The target was a superoxide dismutase-like protein from Chordopoxvirinae.

Target sequence: MNRYYRYYEFNKVIRRAVCLLKGTNIQGVINFEQLENGINIIFGVILGLREGYHGIHIHELGDETDGASSCGSHFNPNNRHHGSPNDEERHIGDLGNIYANKHGISYVYMIDGQISLDNENSIIGRALIIKENEDDFGRGNAEKSHIDGNSGKGIAWGIIGISN

Starting binder sequence: MKYDIEFSDDFTEEDKENYRRYEKALEELEEILEEADKEDEKDDHAYEFLYFMKYRLEELFENPESADRLKNIAEMLEQLLEAYRKNR

Computed backbone of the complex, before any changes:
Amino acid sequence: MNRYYRYYEFNKVIRRAVCLLKGTNIQGVINFEQLENGINIIFGVILGLREGYHGIHIHELGDETDGASSCGSHFNPNNRHHGSPNDEERHIGDLGNIYANKHGISYVYMIDGQISLDNENSIIGRALIIKENEDDFGRGNAEKSHIDGNSGKGIAWGIIGISN
Amino acid sequence: MKYDIEFSDDFTEEDKENYRRYEKALEELEEILEEADKEDEKDDHAYEFLYFMKYRLEELFENPESADRLKNIAEMLEQLLEAYRKNR
């Protein structure tokens, strides 16, 4: 049995969101399902990525007027430091890494307890951004490690919108 | 998997077409899952994800208020299958 069955078996989905990701030869669809206990299940598929790990982050602004560059910083309403999704100290937008296989396909499925679709720190209307490089979770030696995990520039992005 | 369904009088022609899209896509997904069982590469996450998707699609089908969601899920599954075929 898939380990995510338990979350759905005991908790109803109360809200959904979707993000259509776009980039140069990159496309994807990411779904968010918020359960009544506050957990979000995040799942979807992204195509066209270089093989390996890529940072995935929610940025504060849904402003695509200059692609990923206009979306601001990682969504960080609680003024925390960059971390992994499993760290207590993280930006709310710190979703960690996704993996793209040798065919350029990333099958995304993750659980997160800090993001929300319906409170004052909702991610609705904000941007989901895929990075060119791996997020080092703030544990690397690079200058930007503590800011964005030294994950580089955004290579695909989209606005997180309410869905049925 | 076989999907024998009687459409209620409330089902539009679009709803019936979206159900057929879903049924076809689910059959293709099951074929992919059978092939993936023979893989022992880094794509183990693909198998778990596709199995998760099968579970979600089956649950949504059993919910009579799911007609609009059925369209969205069928479209997502079709995109997944198209991507899989292109990148074989």
């Amino acid at each position: 049995m898939n380990r995510y069955y338990r979350y759905y078996e005991f908790n109803k989905v109360i809200r959904r969101a979707v993000c259509l990701l776009k980039g140069t030869n990159i496309q994807g669809v990411i779904n968010f399902e918020q359960l009544e206990n506050g957990i979000n299940i995040i799942f979807g598929v992204i195509l066209g990525l270089r093989e390996g790990y890529h940072g995935i982050h929610i940025h504060e602004l849904g402003d695509e007027t200059d692609g990923a560059s206009s979306c601001g910083s990682h969504f960080n309403p609680n003024n925390r430091h960059h971390g992994s999704p499993n760290d207590e100290e993280r930006h709310i937008g710190d979703l960690g890494n996704i993996y793209a296989n040798k065919h350029g396909i990333s099958y995304v499925y993750m659980i997160d307890g800090q993001i929300s679709l319906d409170n004052e720190n909702s991610i609705i209307g904000r941007a989901l951004i895929i990075k060119e490089n791996e997020d080092d979770f703030g544990r690397g030696n690079a200058e930007k490690s503590h800011i964005d995990g030294n994950s580089g520039k955004g290579i695909a992005w989209g606005i997180i919108g309410i869905s049925n | 998997m076989k999907y024998d369904i009687e459409f209620s009088d409330d089902f539009t022609e679009e709803d019936k077409e979206n159900y057929r899209r879903y049924e076809k896509a689910l059959e293709e997904l099951e074929e992919i899952l059978e092939e993936a069982d023979k893989e022992d590469e880094k794509d183990d996450h693909a198998y778990e994800f596709l199995y998760f998707m099968k579970y979600r699609l089956e649950e949504l089908f059993e919910n009579p208020e799911s007609a609009d969601r059925l369209k969205n899920i069928a479209e997502m599954l079709e995109q997944l299958l198209e991507a899989y075929r292109k990148n074989r």

All structures and effects on binding described here came from computation, not from experiment.

## Candidate 1: E41H+A46R+F52M+N87K

These substitutions fell in a binder loop (E41), helix 2 (A46, F52) and helix 3 (N87). The starting design could not be placed reliably on the target, so the original residues had no assignable partners. Computed binding went down, and the starting design remained the incumbent. Placement was still uncertain, and no single substitution could be blamed.

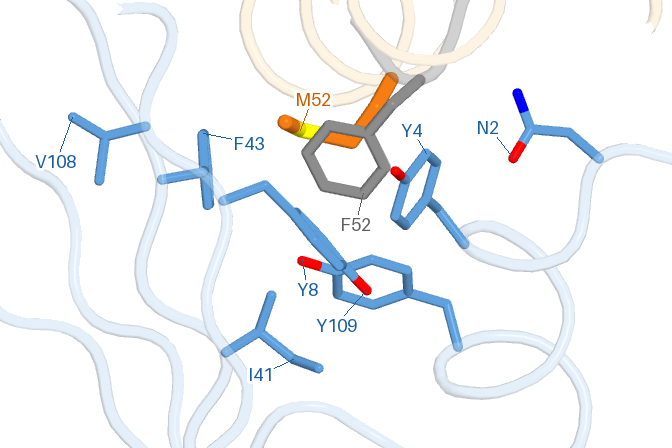
F52M is shown with target residues including Y8, I41, F43 and Y109, with the old side chain in gray, the new one in orange and the target in blue. In every panel, a dashed line is a polar contact in that particular model; only those that persist from model to model count as bonds in the text.

## Candidate 2: E41R

This substitution reversed the charge of binder loop residue E41, whose partners were unknown. It was predicted to be neutral and was not kept. The arginine formed no consistent contact with the target, which may explain the lack of effect.

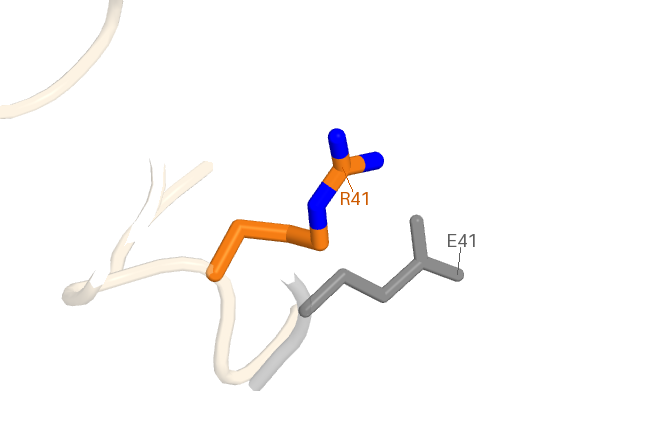
E41R is shown with the old binder laid onto the new pose and no target residue near enough to draw.

## Candidate 3: Y51L

Leucine replaced Y51 in binder helix 2, another residue without assignable contacts. Computed binding was essentially unchanged, and the incumbent stayed. The binding geometry remained unresolved, leaving no structural explanation.

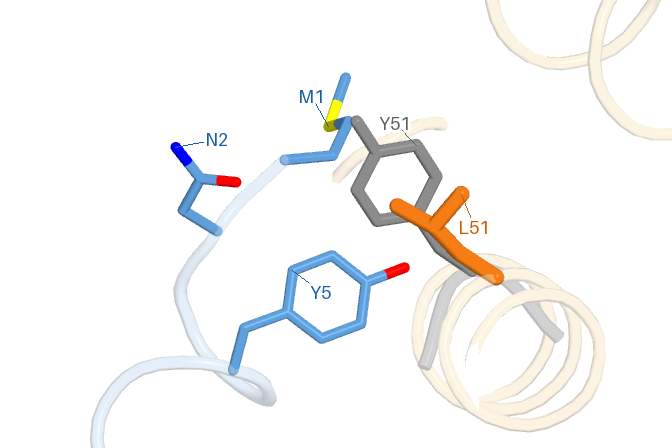
Y51L is shown with target M1, N2 and Y5.

## Candidate 4: R88S

The binder's C-terminal arginine, also without known partners, became a small, uncharged serine. The modelled interface improved greatly, and this candidate became the incumbent. S88 had no persistent contact with the target, so the contacts did not explain the gain.

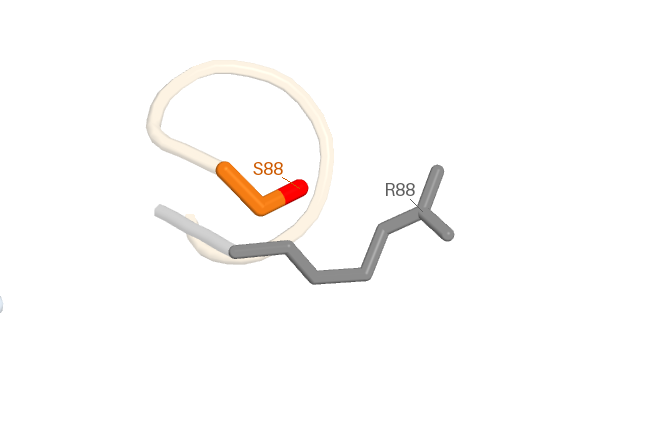
R88S is shown with no target residue close enough to draw.

## Candidate 5: E48F

E48 in binder helix 2 lay against target Y4 and Y109. Its replacement with phenylalanine was predicted to weaken binding sharply and was discarded. F48 retained only Y4. Binder F49 gained target V108, but binder L29, M76 and L80 lost contact with target Y107, G44 and I105, respectively. The bulky ring may have disturbed the seating of the helices well beyond position 48.

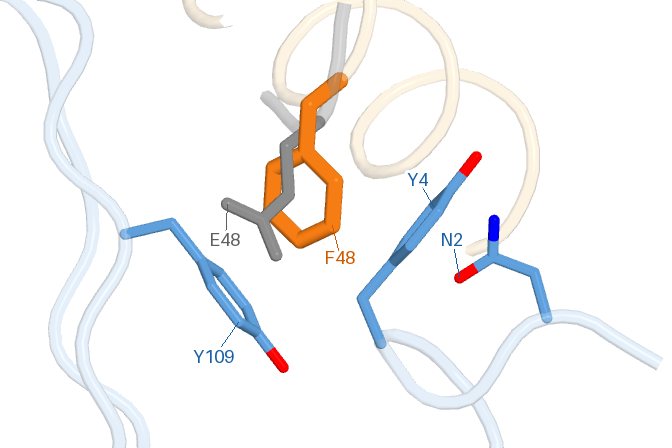
E48F is shown with target N2, Y4 and Y109.

## Candidate 6: A83Y

A83 in binder helix 3 contacted only target L47. With tyrosine there, computed binding went up substantially, and the candidate took over as incumbent. Y83 rested against target L47, G48 and I105 and hydrogen-bonded to the backbone of G48 and H103, while binder D43 gained contact with target Y99. The ring probably covered nonpolar surface that alanine could not reach, with its hydroxyl suited to the adjoining loop backbone.

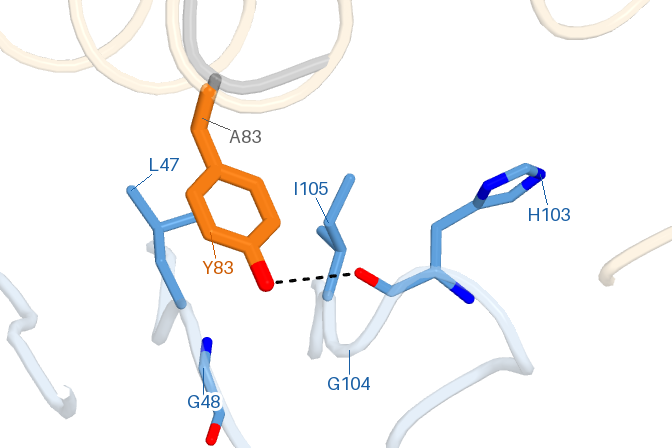
A83Y is shown with target L47, G48, H103, G104 and I105.

## Candidate 7: E48Q+R69F+Q79F+S88R

Binder E48 contacted target Y109, while Q79 grazed target V29 and L47 and S88 grazed target H103. R69, in helix 3, lay against target R16 despite their like charges, and hydrogen-bonded to target N31 and the N164 backbone. The combination was a poorer predicted binder and was dropped.

Q48 hydrogen-bonded to target N2, F69 met target R16, E33 and F43, F79 met target Q27 and L47, and R88 had no stable partner. Binder L29 lost target Y107, and binder D43 and H45 lost target Y99. These losses and the missing R69 hydrogen bonds may have outweighed the new contacts, but the substitutions could not be assessed separately.

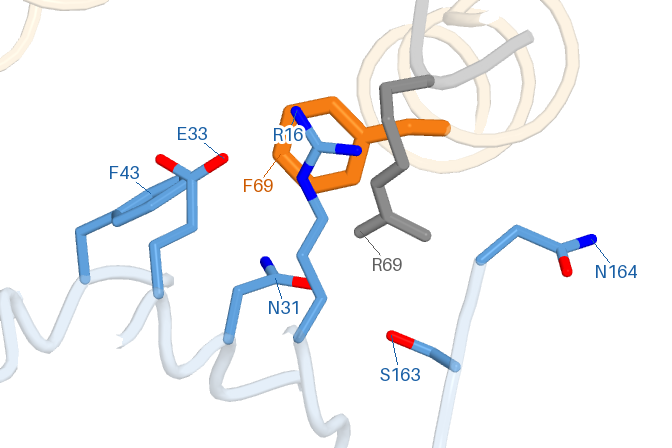
R69F is shown with target residues including R16, N31, E33, F43 and N164.

## Candidate 8: Y47E

Y47 in binder helix 2 had no regular partner on the target. Exchanging it for glutamate was predicted to be neutral, and the incumbent was retained. E47 likewise engaged nothing, suggesting that the position lay outside the interface.

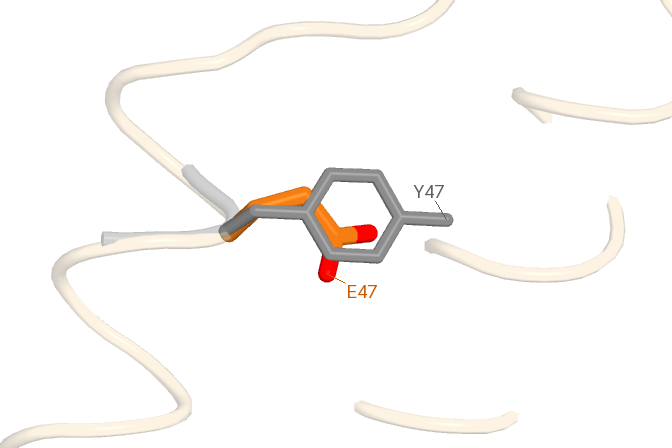
Y47E is shown with no target residue within drawing distance.

## Candidate 9: L80A

L80 in binder helix 3 sat against target V45, I105 and Y107. The modelled interface deteriorated when it was shortened to alanine, and the substitution was not adopted here. A80 only brushed V45 and Y107. Binder L29 lost target Y107, and binder E41 lost its salt bridge to target K102. New hydrogen bonds from binder E48 to target Y4 and from binder Y55 to the target Y8 backbone, plus contact between binder M76 and target F43, apparently did not compensate in this background.

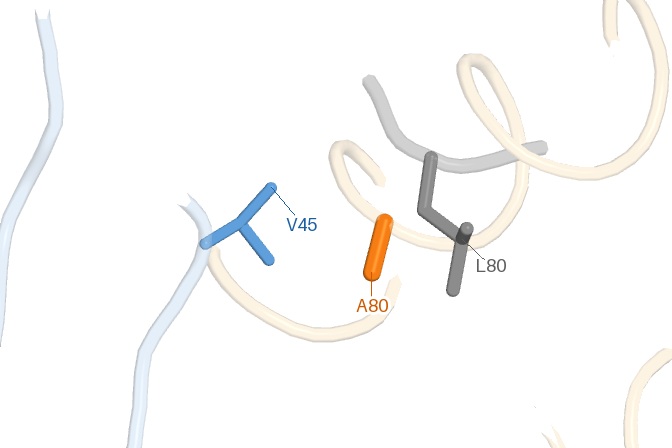
L80A is shown with target V45, with the old binder laid onto the new pose.

## Candidate 10: M76L

M76 in binder helix 3 covered target V29, G44 and V45. Leucine made little difference to computed binding, so methionine stayed. L76 kept V29 and V45 but not G44, suggesting that either nonpolar side chain could serve this patch of strand.

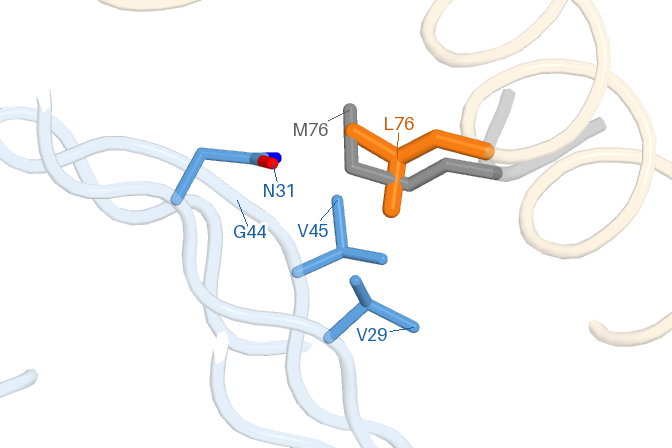
M76L is shown with target V29, N31, G44 and V45.

## Candidate 11: F49M

F49 in binder helix 2 lay across target G44, V45 and Y107. The methionine variant was a much poorer predicted binder and was rejected. The binder shifted, leaving M49 against target Y107 and Y109. Binder L29 and L33 gained contacts around target V45 and Y107, but binder E41 lost target K102 and binder D43 lost target Y99. A flat ring probably fitted the surface over glycine, which has no side chain, and held the pose better than flexible methionine could.

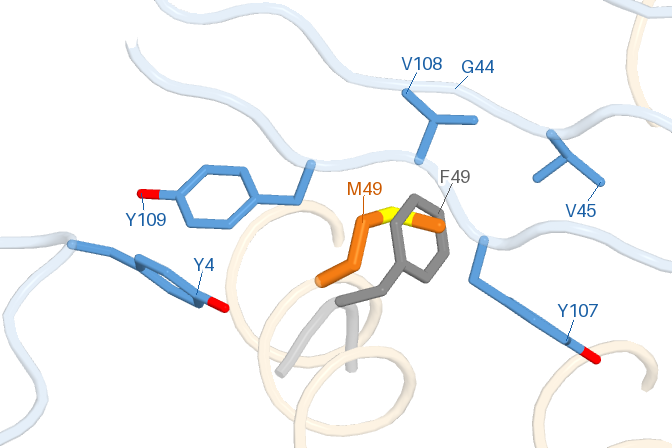
F49M is shown with target residues including G44, V45, Y107 and Y109.

## Candidate 12: D43W

Binder loop residue D43 contacted target Y99 and hydrogen-bonded to target N101. Tryptophan was predicted neither to strengthen nor to weaken binding appreciably, and it was not carried forward. W43 found no lasting partner, binder E41 lost its salt bridge to target K102, and binder H45 lost target Y99. However, binder K42 gained target Y53 and Y99, and binder Q79 settled against target L47. The loop appeared able to trade one set of contacts for another.

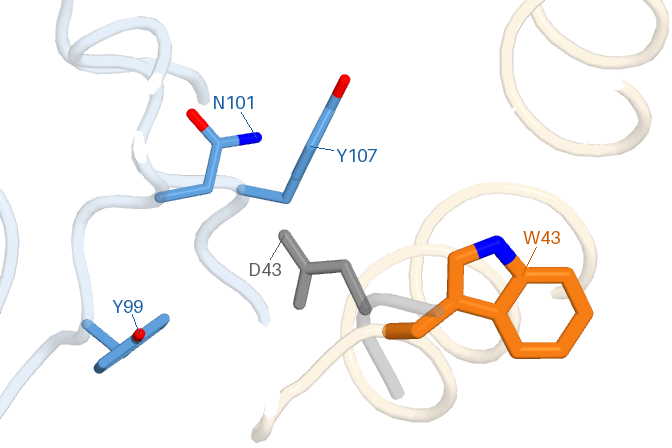
D43W is shown with target Y99, N101 and Y107.

## Candidate 13: Y83R

Binder Y83 contacted target L47, G48 and I105, with hydrogen bonds to the G48 and H103 backbone. Arginine proved deleterious in the prediction, and the incumbent kept its tyrosine. R83 touched only L47, as alanine had. Length alone therefore seemed insufficient, and the site probably favored the ring and hydroxyl of tyrosine.

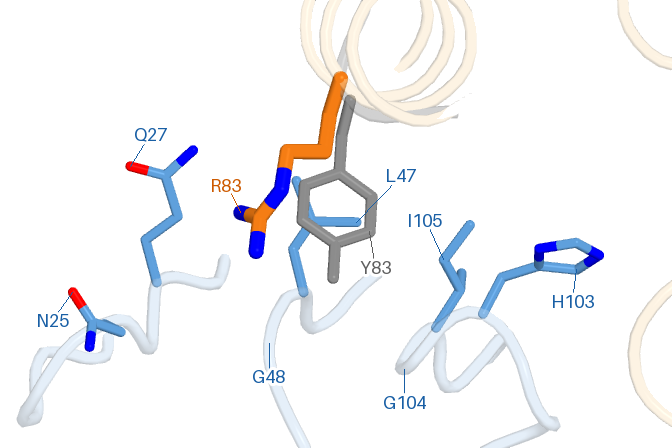
Y83R is shown with target residues including L47, G48, H103 and I105.

## Candidate 14: I73Y+Q79L+L80A+S88K

In binder helix 3, I73 contacted target F43, Q79 lightly touched target V29 and L47, and L80 met target V45, I105 and Y107. Terminal S88 skimmed target H103. Together the substitutions were predicted to strengthen binding, and all passed into the new incumbent.

Y73 lay against target N31 and F43 and hydrogen-bonded to target E33. L79 rested on target L47, A80 kept only target V45, and K88 still just reached target H103. Binder H45 gained a hydrogen bond to target Y53, and binder M76 gained target F43. Binder E48 lost target Y109, while binder R69 and Y83 lost their hydrogen bonds to target N31 and G48, respectively. No substitution could be credited individually. Since L80A alone had lowered computed binding, its companions presumably offset or removed its cost.

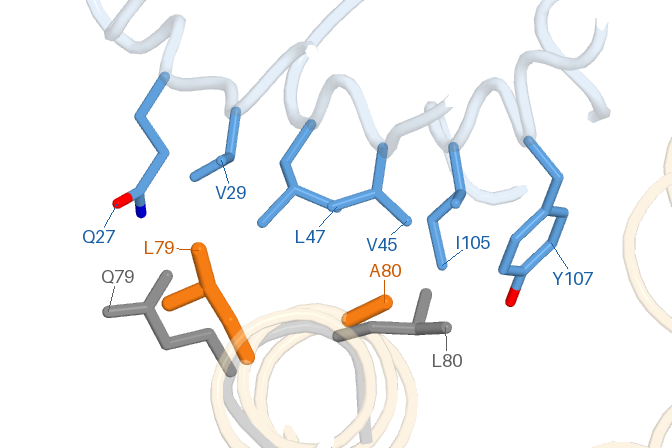
L80A and Q79L are shown with target residues including V29, V45, L47, I105 and Y107.

## Candidate 15: Y73K

Lysine replaced binder Y73, which contacted target N31 and F43 and hydrogen-bonded to target E33. Computed binding went down steeply, and tyrosine was retained. K73 kept F43 and formed a salt bridge with E33, but it lost N31 and brought positive charge close to target R16. Binder A80 gained target Y107 and binder N87 gained target H103, whereas binder L29 lost target Y107 and binder E41 lost target K102. Repulsion from R16 and loss of the ring probably outweighed the new salt bridge.

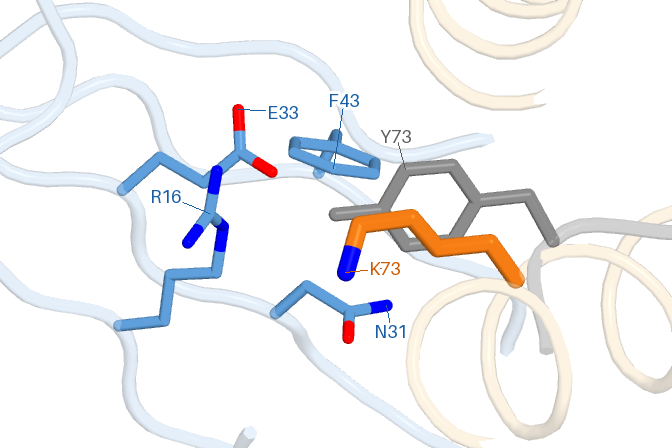
Y73K is shown with target R16, N31, E33 and F43.

## Final design

Candidate 14 was the best design overall, differing from the start by I73Y+Q79L+L80A+A83Y+R88K. It was a far better predicted binder than the starting design, and its interface was modelled with confidence.

Final binder sequence: MKYDIEFSDDFTEEDKENYRRYEKALEELEEILEEADKEDEKDDHAYEFLYFMKYRLEELFENPESADRLKNYAEMLELALEYYRKNK

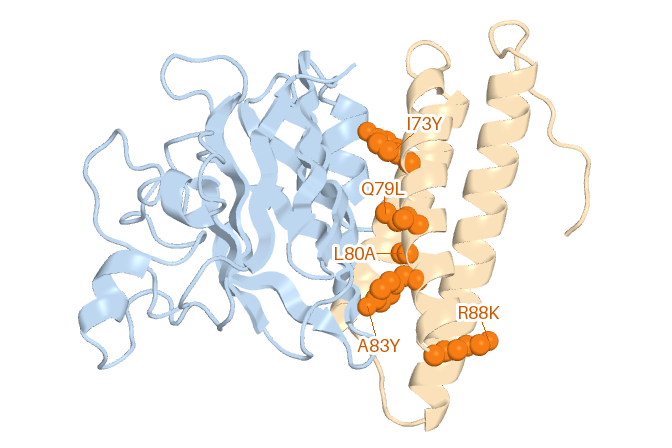
The final complex is shown with the target in pale blue, the binder in pale orange and side chains that differ from the start as orange spheres.

## What the predictions favored

The predictions favored aromatic and aliphatic side chains from binder helices 2 and 3 laid across the target's strands. Single substitutions most clearly supported phenylalanine at binder position 49, over target G44, V45 and Y107; tyrosine at 73, beside target N31, E33 and F43; and tyrosine at 83, against target L47 and I105. Between the tyrosines, position 76 accepted methionine or leucine. Leucine at 79 and alanine at 80 were favored only as part of a combination.

The final model also placed binder F52 against target Y8, I41, F43 and Y109, and binder L29 against target Y107. Polar contacts included salt bridges from binder E41 to target K102 and from binder R56 to target E33. These were not shown to be individually necessary, and the E41 bridge was lost once without predicted cost. Binder positions 43 and 47 tolerated large chemical changes.

The predictions disfavored phenylalanine at binder position 48, methionine at 49, arginine at 83 and shortening L80 on its own. They also disfavored lysine at 73, where a positive charge reaching target E33 came close to target R16 as well.